Designing a nanobody against a pentapeptide repeat protein

The surface covered by this nanobody lay on a pentapeptide repeat-containing protein from Cohnella faecalis. It ran across strands and loops bearing serines, aromatic rings and charged side chains, and continued onto a helical stretch.

Target sequence: MGTGKGMELTGCYFENVIFDNCSLEGAMFSESYFYNCSFRNVNLSGARFSGYFENILDFTDVQLHGSHISIYTDQDSYERLRQDRNFGNKIKFVRAKEKSDLEISRESYKKNALRRSNMEE

Starting nanobody sequence: QVQLAETGGGLVQPGGARTLSCAASESISSIEAMGWYRQAPGKPRELVAEIDSDGDTYYGDSLKGRFTISRDNAANTVNLQMNNLAPEDTALYYCNALKFVGDFLKDYWGQGTQVTVSS

Backbone model:
Amino acid sequence: MGTGKGMELTGCYFENVIFDNCSLEGAMFSESYFYNCSFRNVNLSGARFSGYFENILDFTDVQLHGSHISIYTDQDSYERLRQDRNFGNKIKFVRAKEKSDLEISRESYKKNALRRSNMEE
Amino acid sequence: QVQLAETGGGLVQPGGARTLSCAASESISSIEAMGWYRQAPGKPRELVAEIDSDGDTYYGDSLKGRFTISRDNAANTVNLQMNNLAPEDTALYYCNALKFVGDFLKDYWGQGTQVTVSS
């Protein structure tokens, strides 16, 4: 099982990804967008996220000691994550007021991630 | 593009106090969140404190209530008051800002200021 401990990623776009039974301890995901993603049995201790979480489908058995999550999200995801006992007040959100605003941001992040991927070849 | 300048680092005695200041090149009222991170040699960068545009504050778990982050709108700075400093607080302290540029929430970092606690 691979591990993402201490990894630093910038400008990533994740769609329909299930992070399952893995460790992202100390990982930094800067300027990244997570769309329709799930986290199951994941160690996020010390991890940092900045960017967007949209339509988070699952957040089960996640360890968050020392983590810092500064994201924007949709209203339903905000309510789900805020009331999760593991998150409590460790997550800071600014909810998008309109679905069209999230859609525009999502498309921009998606395009940017494709551009960055092509440059790495 | 937000430029961040840290001041206030240096050598301090155990049990001492020190205030770090971060000046931003743009009005801090236009920035979604600003904060302080630190990195000691051989360790990952960790959150010290963050204050958002609503004035809500967040602190790293290891600080034991010794640090206070605040915003000074008149000086356009975000300040970190550090009290009862110990050798384990020795680190390079970075200012961070989160700001929208178009649709992107961008991270900006200062160059860091060294705080060294020695006996």

Every structure and binding outcome here came from computation, not measurement. Residues are numbered sequentially along each chain, without an antibody numbering scheme. Each round made replacements in the nanobody, starting from the best design so far.

Round 1. Leu105 to Pro changed a residue in CDR3, the third binding loop, that rested against target Gly51 and Tyr72 and hydrogen-bonded through its backbone to target Tyr109. With proline in place, predicted binding fell sharply. No reliable complex emerged, possibly because proline restricts the backbone and lacks an amide hydrogen to donate.

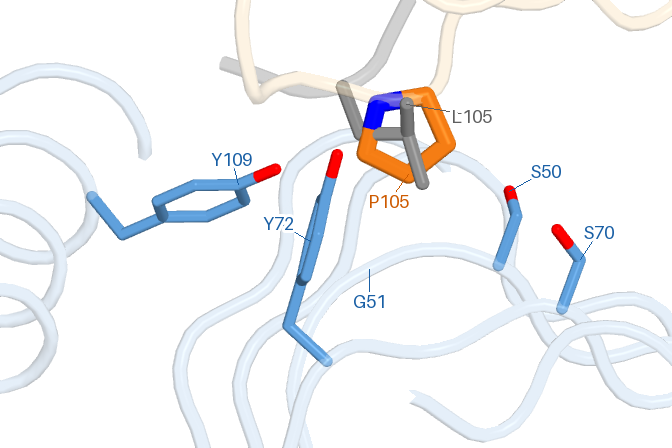
Leu105 to Pro near target Gly51, Tyr72 and Tyr109, with the old side chain gray, the new one orange and target residues blue. Only one of the repeated predictions is pictured each time, with dashes for its possible hydrogen bonds; only those that persist from model to model count as bonds in the text.

Round 2. Asp52 to Glu, Tyr58 to Ser and Lys106 to Glu came together. Asp52 had no stable contact, Tyr58 lay against target Lys92, and Lys106 formed a salt bridge with target Glu31. Predicted engagement of the target waned greatly, and the variant could not be placed reliably. Lost aromatic packing or repulsion from Glu31 may have contributed.

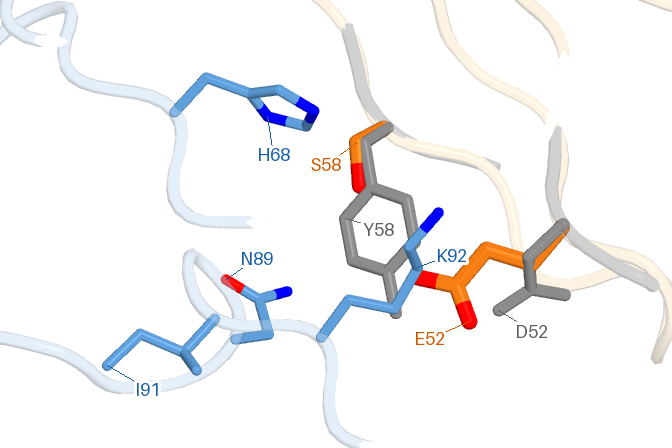
Tyr58 to Ser and Asp52 to Glu, overlaid on the earlier pose near target His68 and Lys92.

Round 3. Asp103 to Leu replaced a CDR3 residue that touched target Ser105 and hydrogen-bonded to target Ser108 and, through its backbone, Tyr52. The result was predicted to bind far more tightly and became the best design so far. Leucine kept the backbone bond and settled against Asp101, Ile104 and Ser105 on the target helix. Removing a negative charge near Asp101 probably helped, perhaps alongside the nonpolar packing. Elsewhere, binder Arg45 and Asp52 gained salt bridges to target Glu8 and Lys92, respectively.

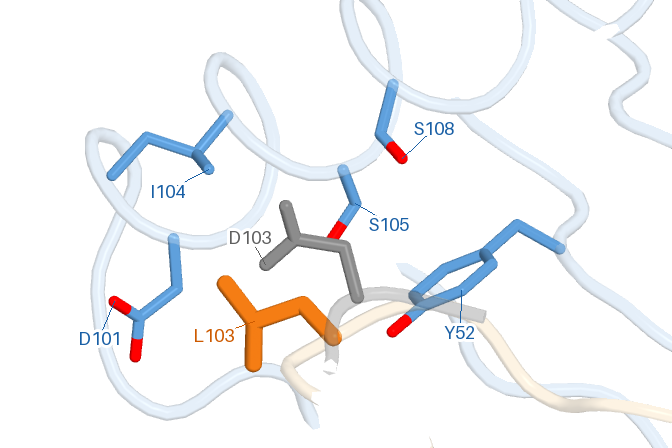
Asp103 to Leu beside target Tyr52, Asp101, Ile104 and Ser105.

Round 4. Tyr58 to Leu was paired with Leu98 to Gln. Tyr58 now leaned on target His68, while Leu98 grazed target Arg48, Ser50 and Ser70. With both replacements in place, computed binding dropped steeply. There was no dependable structure to show which was responsible.

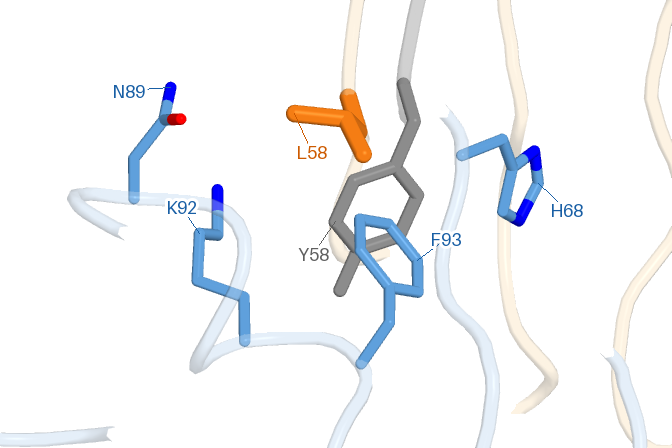
Tyr58 to Leu near target His68 and Lys92.

Round 5. Glu50 to Gly removed a CDR2 side chain that hydrogen-bonded to target His68 and Ser70. The outcome was a large predicted loss of binding. Glycine made no lasting contact, and binder Phe104 and Asp107 lost their packing against target Glu31. This design apparently depended on Glu50 to partner those polar strand residues.

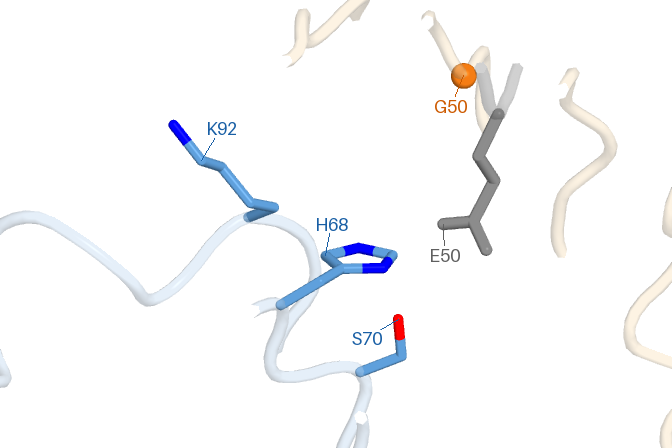
Glu50 to Gly beside target His68, Ser70 and Lys92.

Round 6. The replacements were Glu32 to Trp, Leu105 to Met and Asp107 to Asn. Glu32 hydrogen-bonded to target Tyr72, Leu105 contacted target Tyr72 and Tyr109, and Asp107 formed a salt bridge with target Arg48 amid contacts to Ser30, Glu31 and Ser50. Modelled engagement waned severely, leaving no trustworthy arrangement. Losing the charge at 107 was one plausible cause.

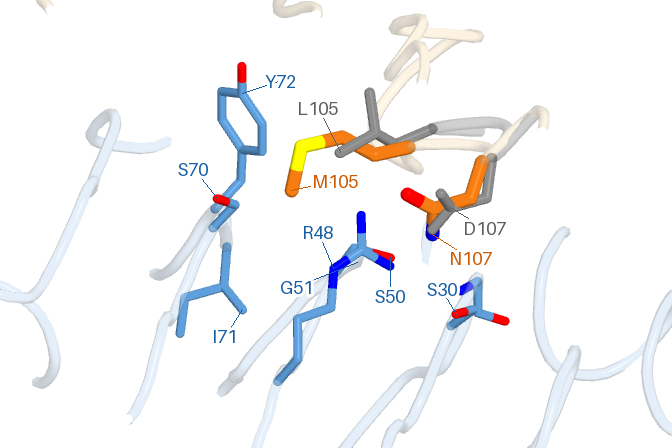
Leu105 to Met and Asp107 to Asn, superimposed on the earlier pose near target Arg48, Ser50 and Tyr72.

Round 7. Glu32 to Tyr, Ala33 to Glu and Leu98 to Ser altered the residue bonded to target Tyr72 and two that only brushed the target, Ala33 at Lys92 and Leu98 around Ser50. The variant was predicted to be a far looser binder than the best design so far. Its placement was too uncertain for contacts to explain why.

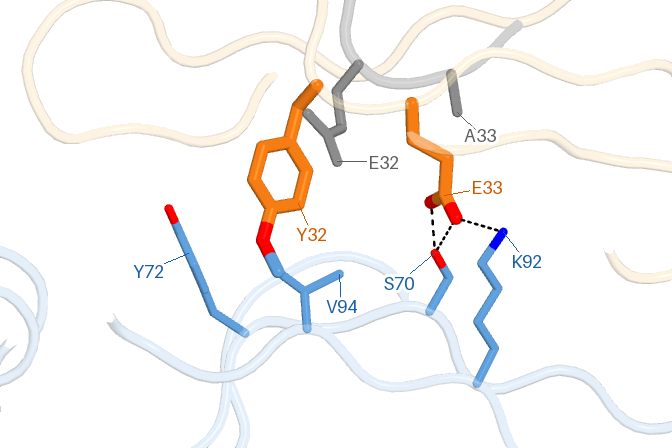
Glu32 to Tyr and Ala33 to Glu near target Ser70, Tyr72 and Lys92.

Round 8. Asp107 to Asn, alone this time, changed the residue paired with target Arg48 and hydrogen-bonded to target Ser50. The outcome was a large loss of computed binding, with no credible complex. Asparagine is nearly the same size as aspartate but neutral, which suggested that the salt bridge mattered.

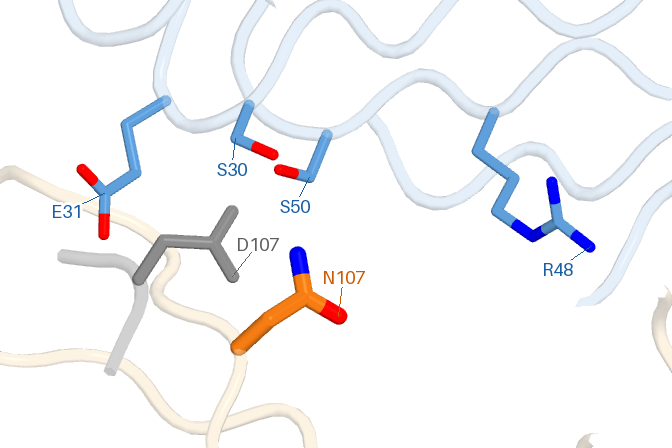
Asp107 to Asn among target Ser30, Glu31, Arg48 and Ser50.

Round 9. Ala33 to Glu, Phe100 to Met and Lys106 to Phe were combined. Ala33 had skimmed target Lys92, Phe100 had rested on target Tyr72, and Lys106 had paired with target Glu31. With these in place, predicted binding rose, and all three were carried forward. Glu33 hydrogen-bonded to target Ser70 and touched target Phe93, Met100 stayed on Tyr72, and Phe106 hardly reached Glu31. The new polar contact may have helped, although no replacement was isolated.

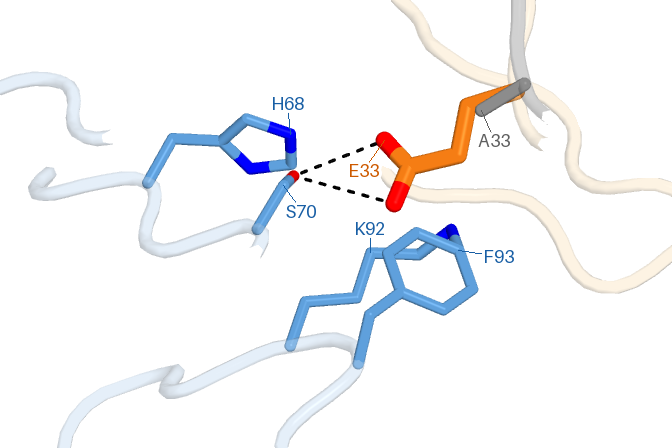
Ala33 to Glu beside target His68, Ser70, Lys92 and Phe93.

Round 10. Asp107 to Glu lengthened the side chain that bridged to target Arg48 and now hydrogen-bonded to target Ser30 and Ser50. Predicted engagement waned drastically, and no reliable pose was found. Charge alone seemed insufficient: an extra methylene probably pushed the carboxylate out of a closely fitted polar site.

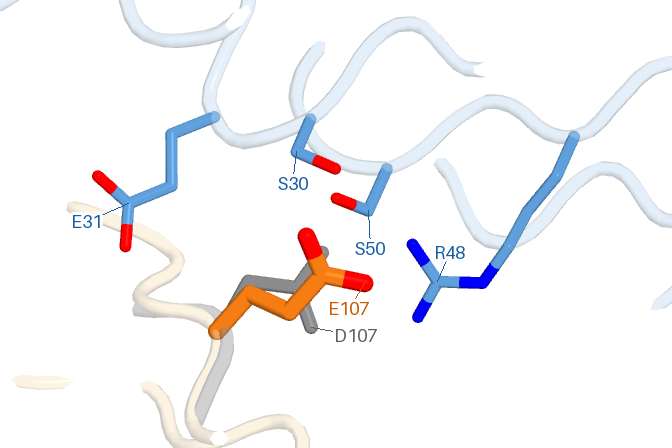
Asp107 to Glu, laid over the earlier pose beside target Ser30, Arg48 and Ser50.

Round 11. Leu103 to Met accompanied Phe106 to Arg. Leu103 lay along the helix with backbone bonds to target Tyr52 and Ser105, while Phe106 grazed target Glu31. The result was a far looser predicted binder than the best design so far. Arg106 gained a salt bridge to Glu31, but Met103 shifted toward target Ser108 and lost the backbone bonds, which may have been worth more.

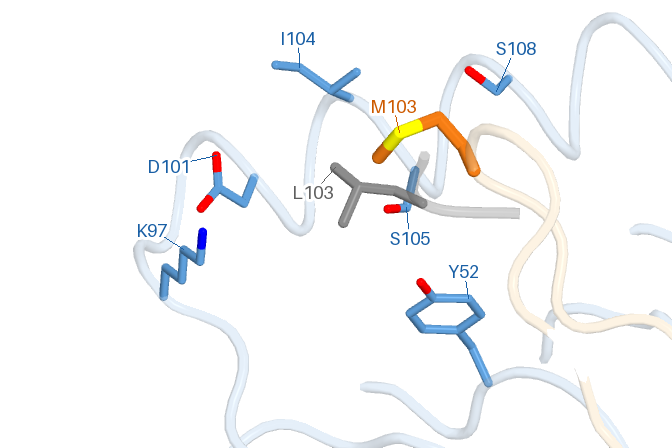
Leu103 to Met near target Tyr52, Ile104, Ser105 and Ser108.

Round 12. This round made Asn96 to Asp, Phe104 to Tyr and Leu105 to Phe. Asn96 hydrogen-bonded to target Arg48, Phe104 nestled among target Glu31, Tyr109 and Asn112, and Leu105 met target Gly51, Tyr72 and Tyr109. The outcome was a loss of predicted binding. The new rings kept the same partners, while binder Asp96 and Glu33 gained salt bridges to target Arg48 and Lys92, so the contacts did not explain the decline.

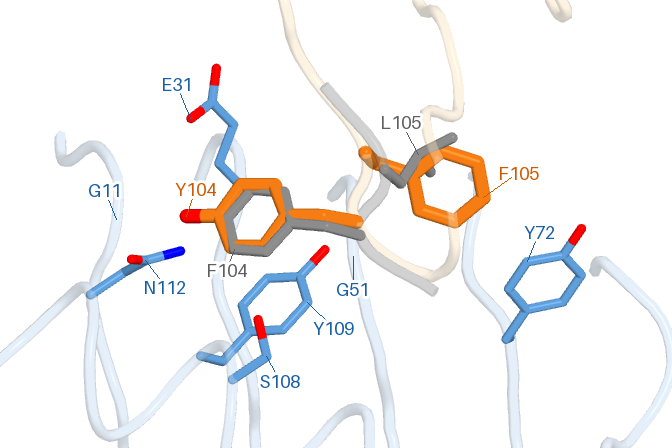
Leu105 to Phe and Phe104 to Tyr near target Glu31, Tyr72, Tyr109 and Asn112.

Round 13. Asp52 to Ser, Leu103 to Gly and Phe106 to Gly trimmed three side chains. Asp52 had paired with target Lys92 and touched target Phe93, Leu103 had covered part of the helix, and Phe106 had brushed target Glu31. With these in place, computed binding stayed about level, and the variant was not kept. The salt bridge and helix packing disappeared, but Gly103 retained the backbone bonds to target Tyr52 and Ser105, suggesting that these counted for more than leucine's bulk.

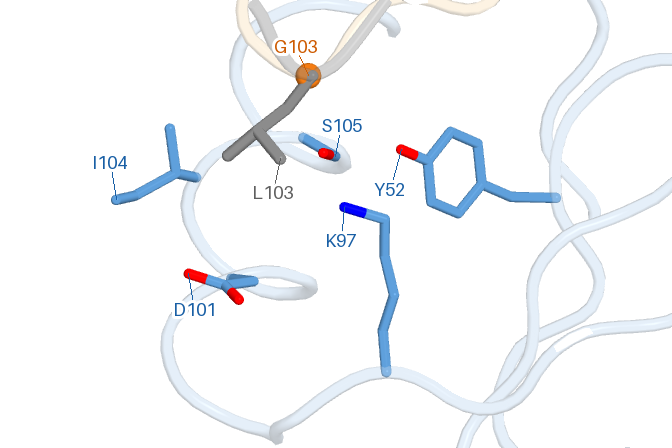
Leu103 to Gly beside target Tyr52, Asp101, Ile104 and Ser105.

Round 14. Phe104 to Asp replaced the ring lying among target Glu31, Tyr109 and Asn112. Modelled engagement waned sharply. Aspartate hydrogen-bonded to target Ser108 and still touched Tyr109, but lost the other packing. A small acid probably filled this space poorly and may have been repelled by Glu31.

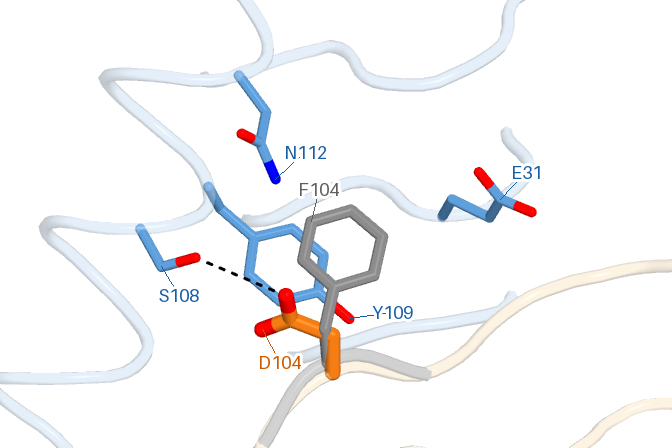
Phe104 to Asp among target Glu31, Ser108, Tyr109 and Asn112.

Round 15. Glu33 to Ala and Leu103 to Asp restored starting residues, alongside Tyr58 to Phe. Glu33 had bonded to target Ser70, Leu103 had lain on the helix, and Tyr58 had touched target Lys92. The variant was predicted to bind far more loosely than the best design so far. Phe58 reached target His68, Lys90 and Lys92, but Ala33 held no steady contact and Asp103 lacked the backbone bond to target Ser105. Given round 3, the returning aspartate was a likely contributor.

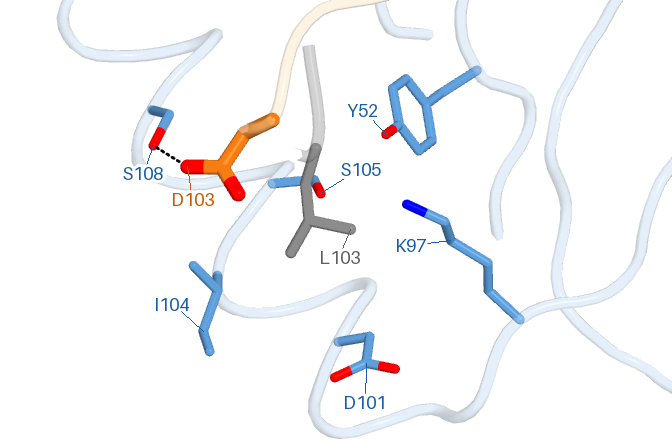
Leu103 to Asp near target Tyr52, Asp101, Ser105 and Ser108.

Round 16. Leu98 to His and Phe106 to Trp changed residues that, respectively, pressed against target Ser50 and skimmed target Glu31. The outcome was a large predicted loss of binding, without a dependable complex. Every variant with a polar residue at 98 had fared badly, hinting at a nonpolar preference, but each also carried other replacements.

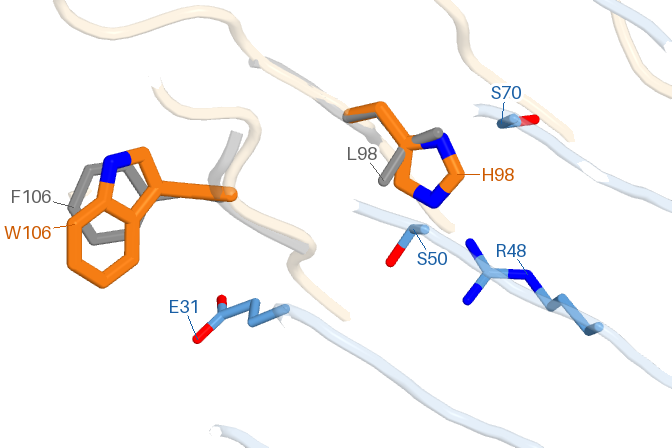
Leu98 to His and Phe106 to Trp, overlaid on the earlier pose near target Glu31, Arg48 and Ser50.

Round 17. Glu50 to Gly was joined by Phe104 to Tyr. Glu50 now hydrogen-bonded to target His68 and paired with target Lys92, while Phe104 sat against target Glu31, Tyr109 and Asn112. With both in place, predicted binding rose, and both were kept. Tyr104 preserved the packing and added hydrogen bonds to Glu31 and Asn112, while Gly50 had no stable contact. Binder Glu33, absent in round 5, bonded to target His68 and Ser70 and may have made Glu50 dispensable. Since tyrosine also appeared in the unfavorable round 12, neither replacement could be credited alone.

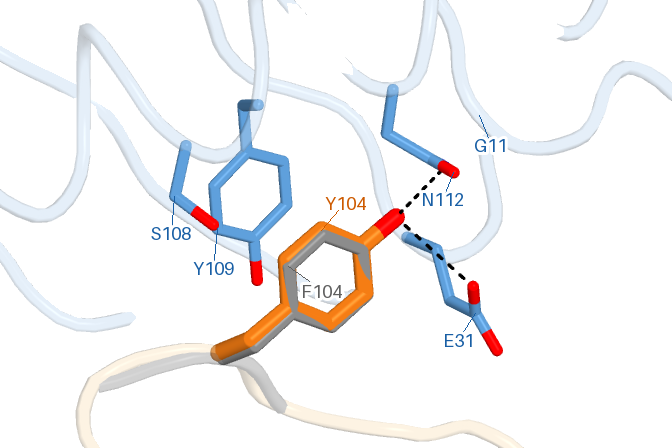
Phe104 to Tyr among target Glu31, Tyr109 and Asn112.

The best design overall came from round 17. It carried Ala33 to Glu, Glu50 to Gly, Phe100 to Met, Asp103 to Leu, Phe104 to Tyr and Lys106 to Phe. Its interface was modelled with confidence, and its predicted binding far exceeded that of the starting nanobody.

Final nanobody sequence: QVQLAETGGGLVQPGGARTLSCAASESISSIEEMGWYRQAPGKPRELVAGIDSDGDTYYGDSLKGRFTISRDNAANTVNLQMNNLAPEDTALYYCNALKMVGLYLFDYWGQGTQVTVSS

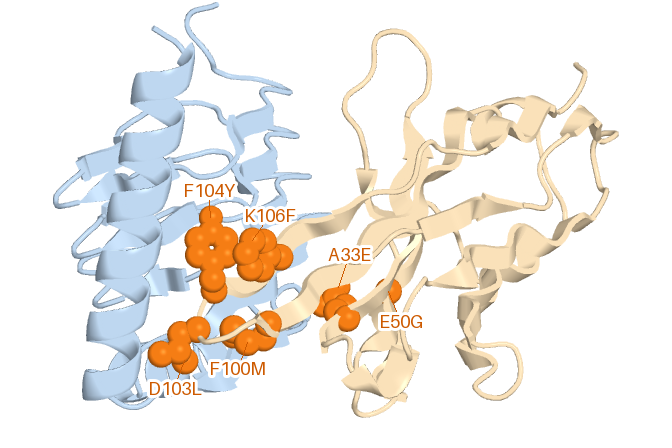
The whole final complex, with the target pale blue, the binder pale orange and side chains that differ from the start as orange spheres.

The predictions favored an interface carried largely by CDR3: aspartate at binder position 107 facing target Arg48 and its neighboring serines, and an aromatic ring at 104 among target Glu31, Tyr109 and Asn112. At 103 they favored an uncharged residue that preserved backbone bonds to target Tyr52 and Ser105, as leucine and glycine could. They also favored a glutamate within reach of target His68 and Ser70, supplied from binder position 33 or 50. Less firmly, they supported leucines at 98 and 105 and an aromatic residue at 58, while 106 needed no salt bridge. The changes to avoid were proline at 105, aspartate at 103 or 104, a neutral or longer substitute for Asp107, and removal of Glu50 with no other acid to take over its contacts.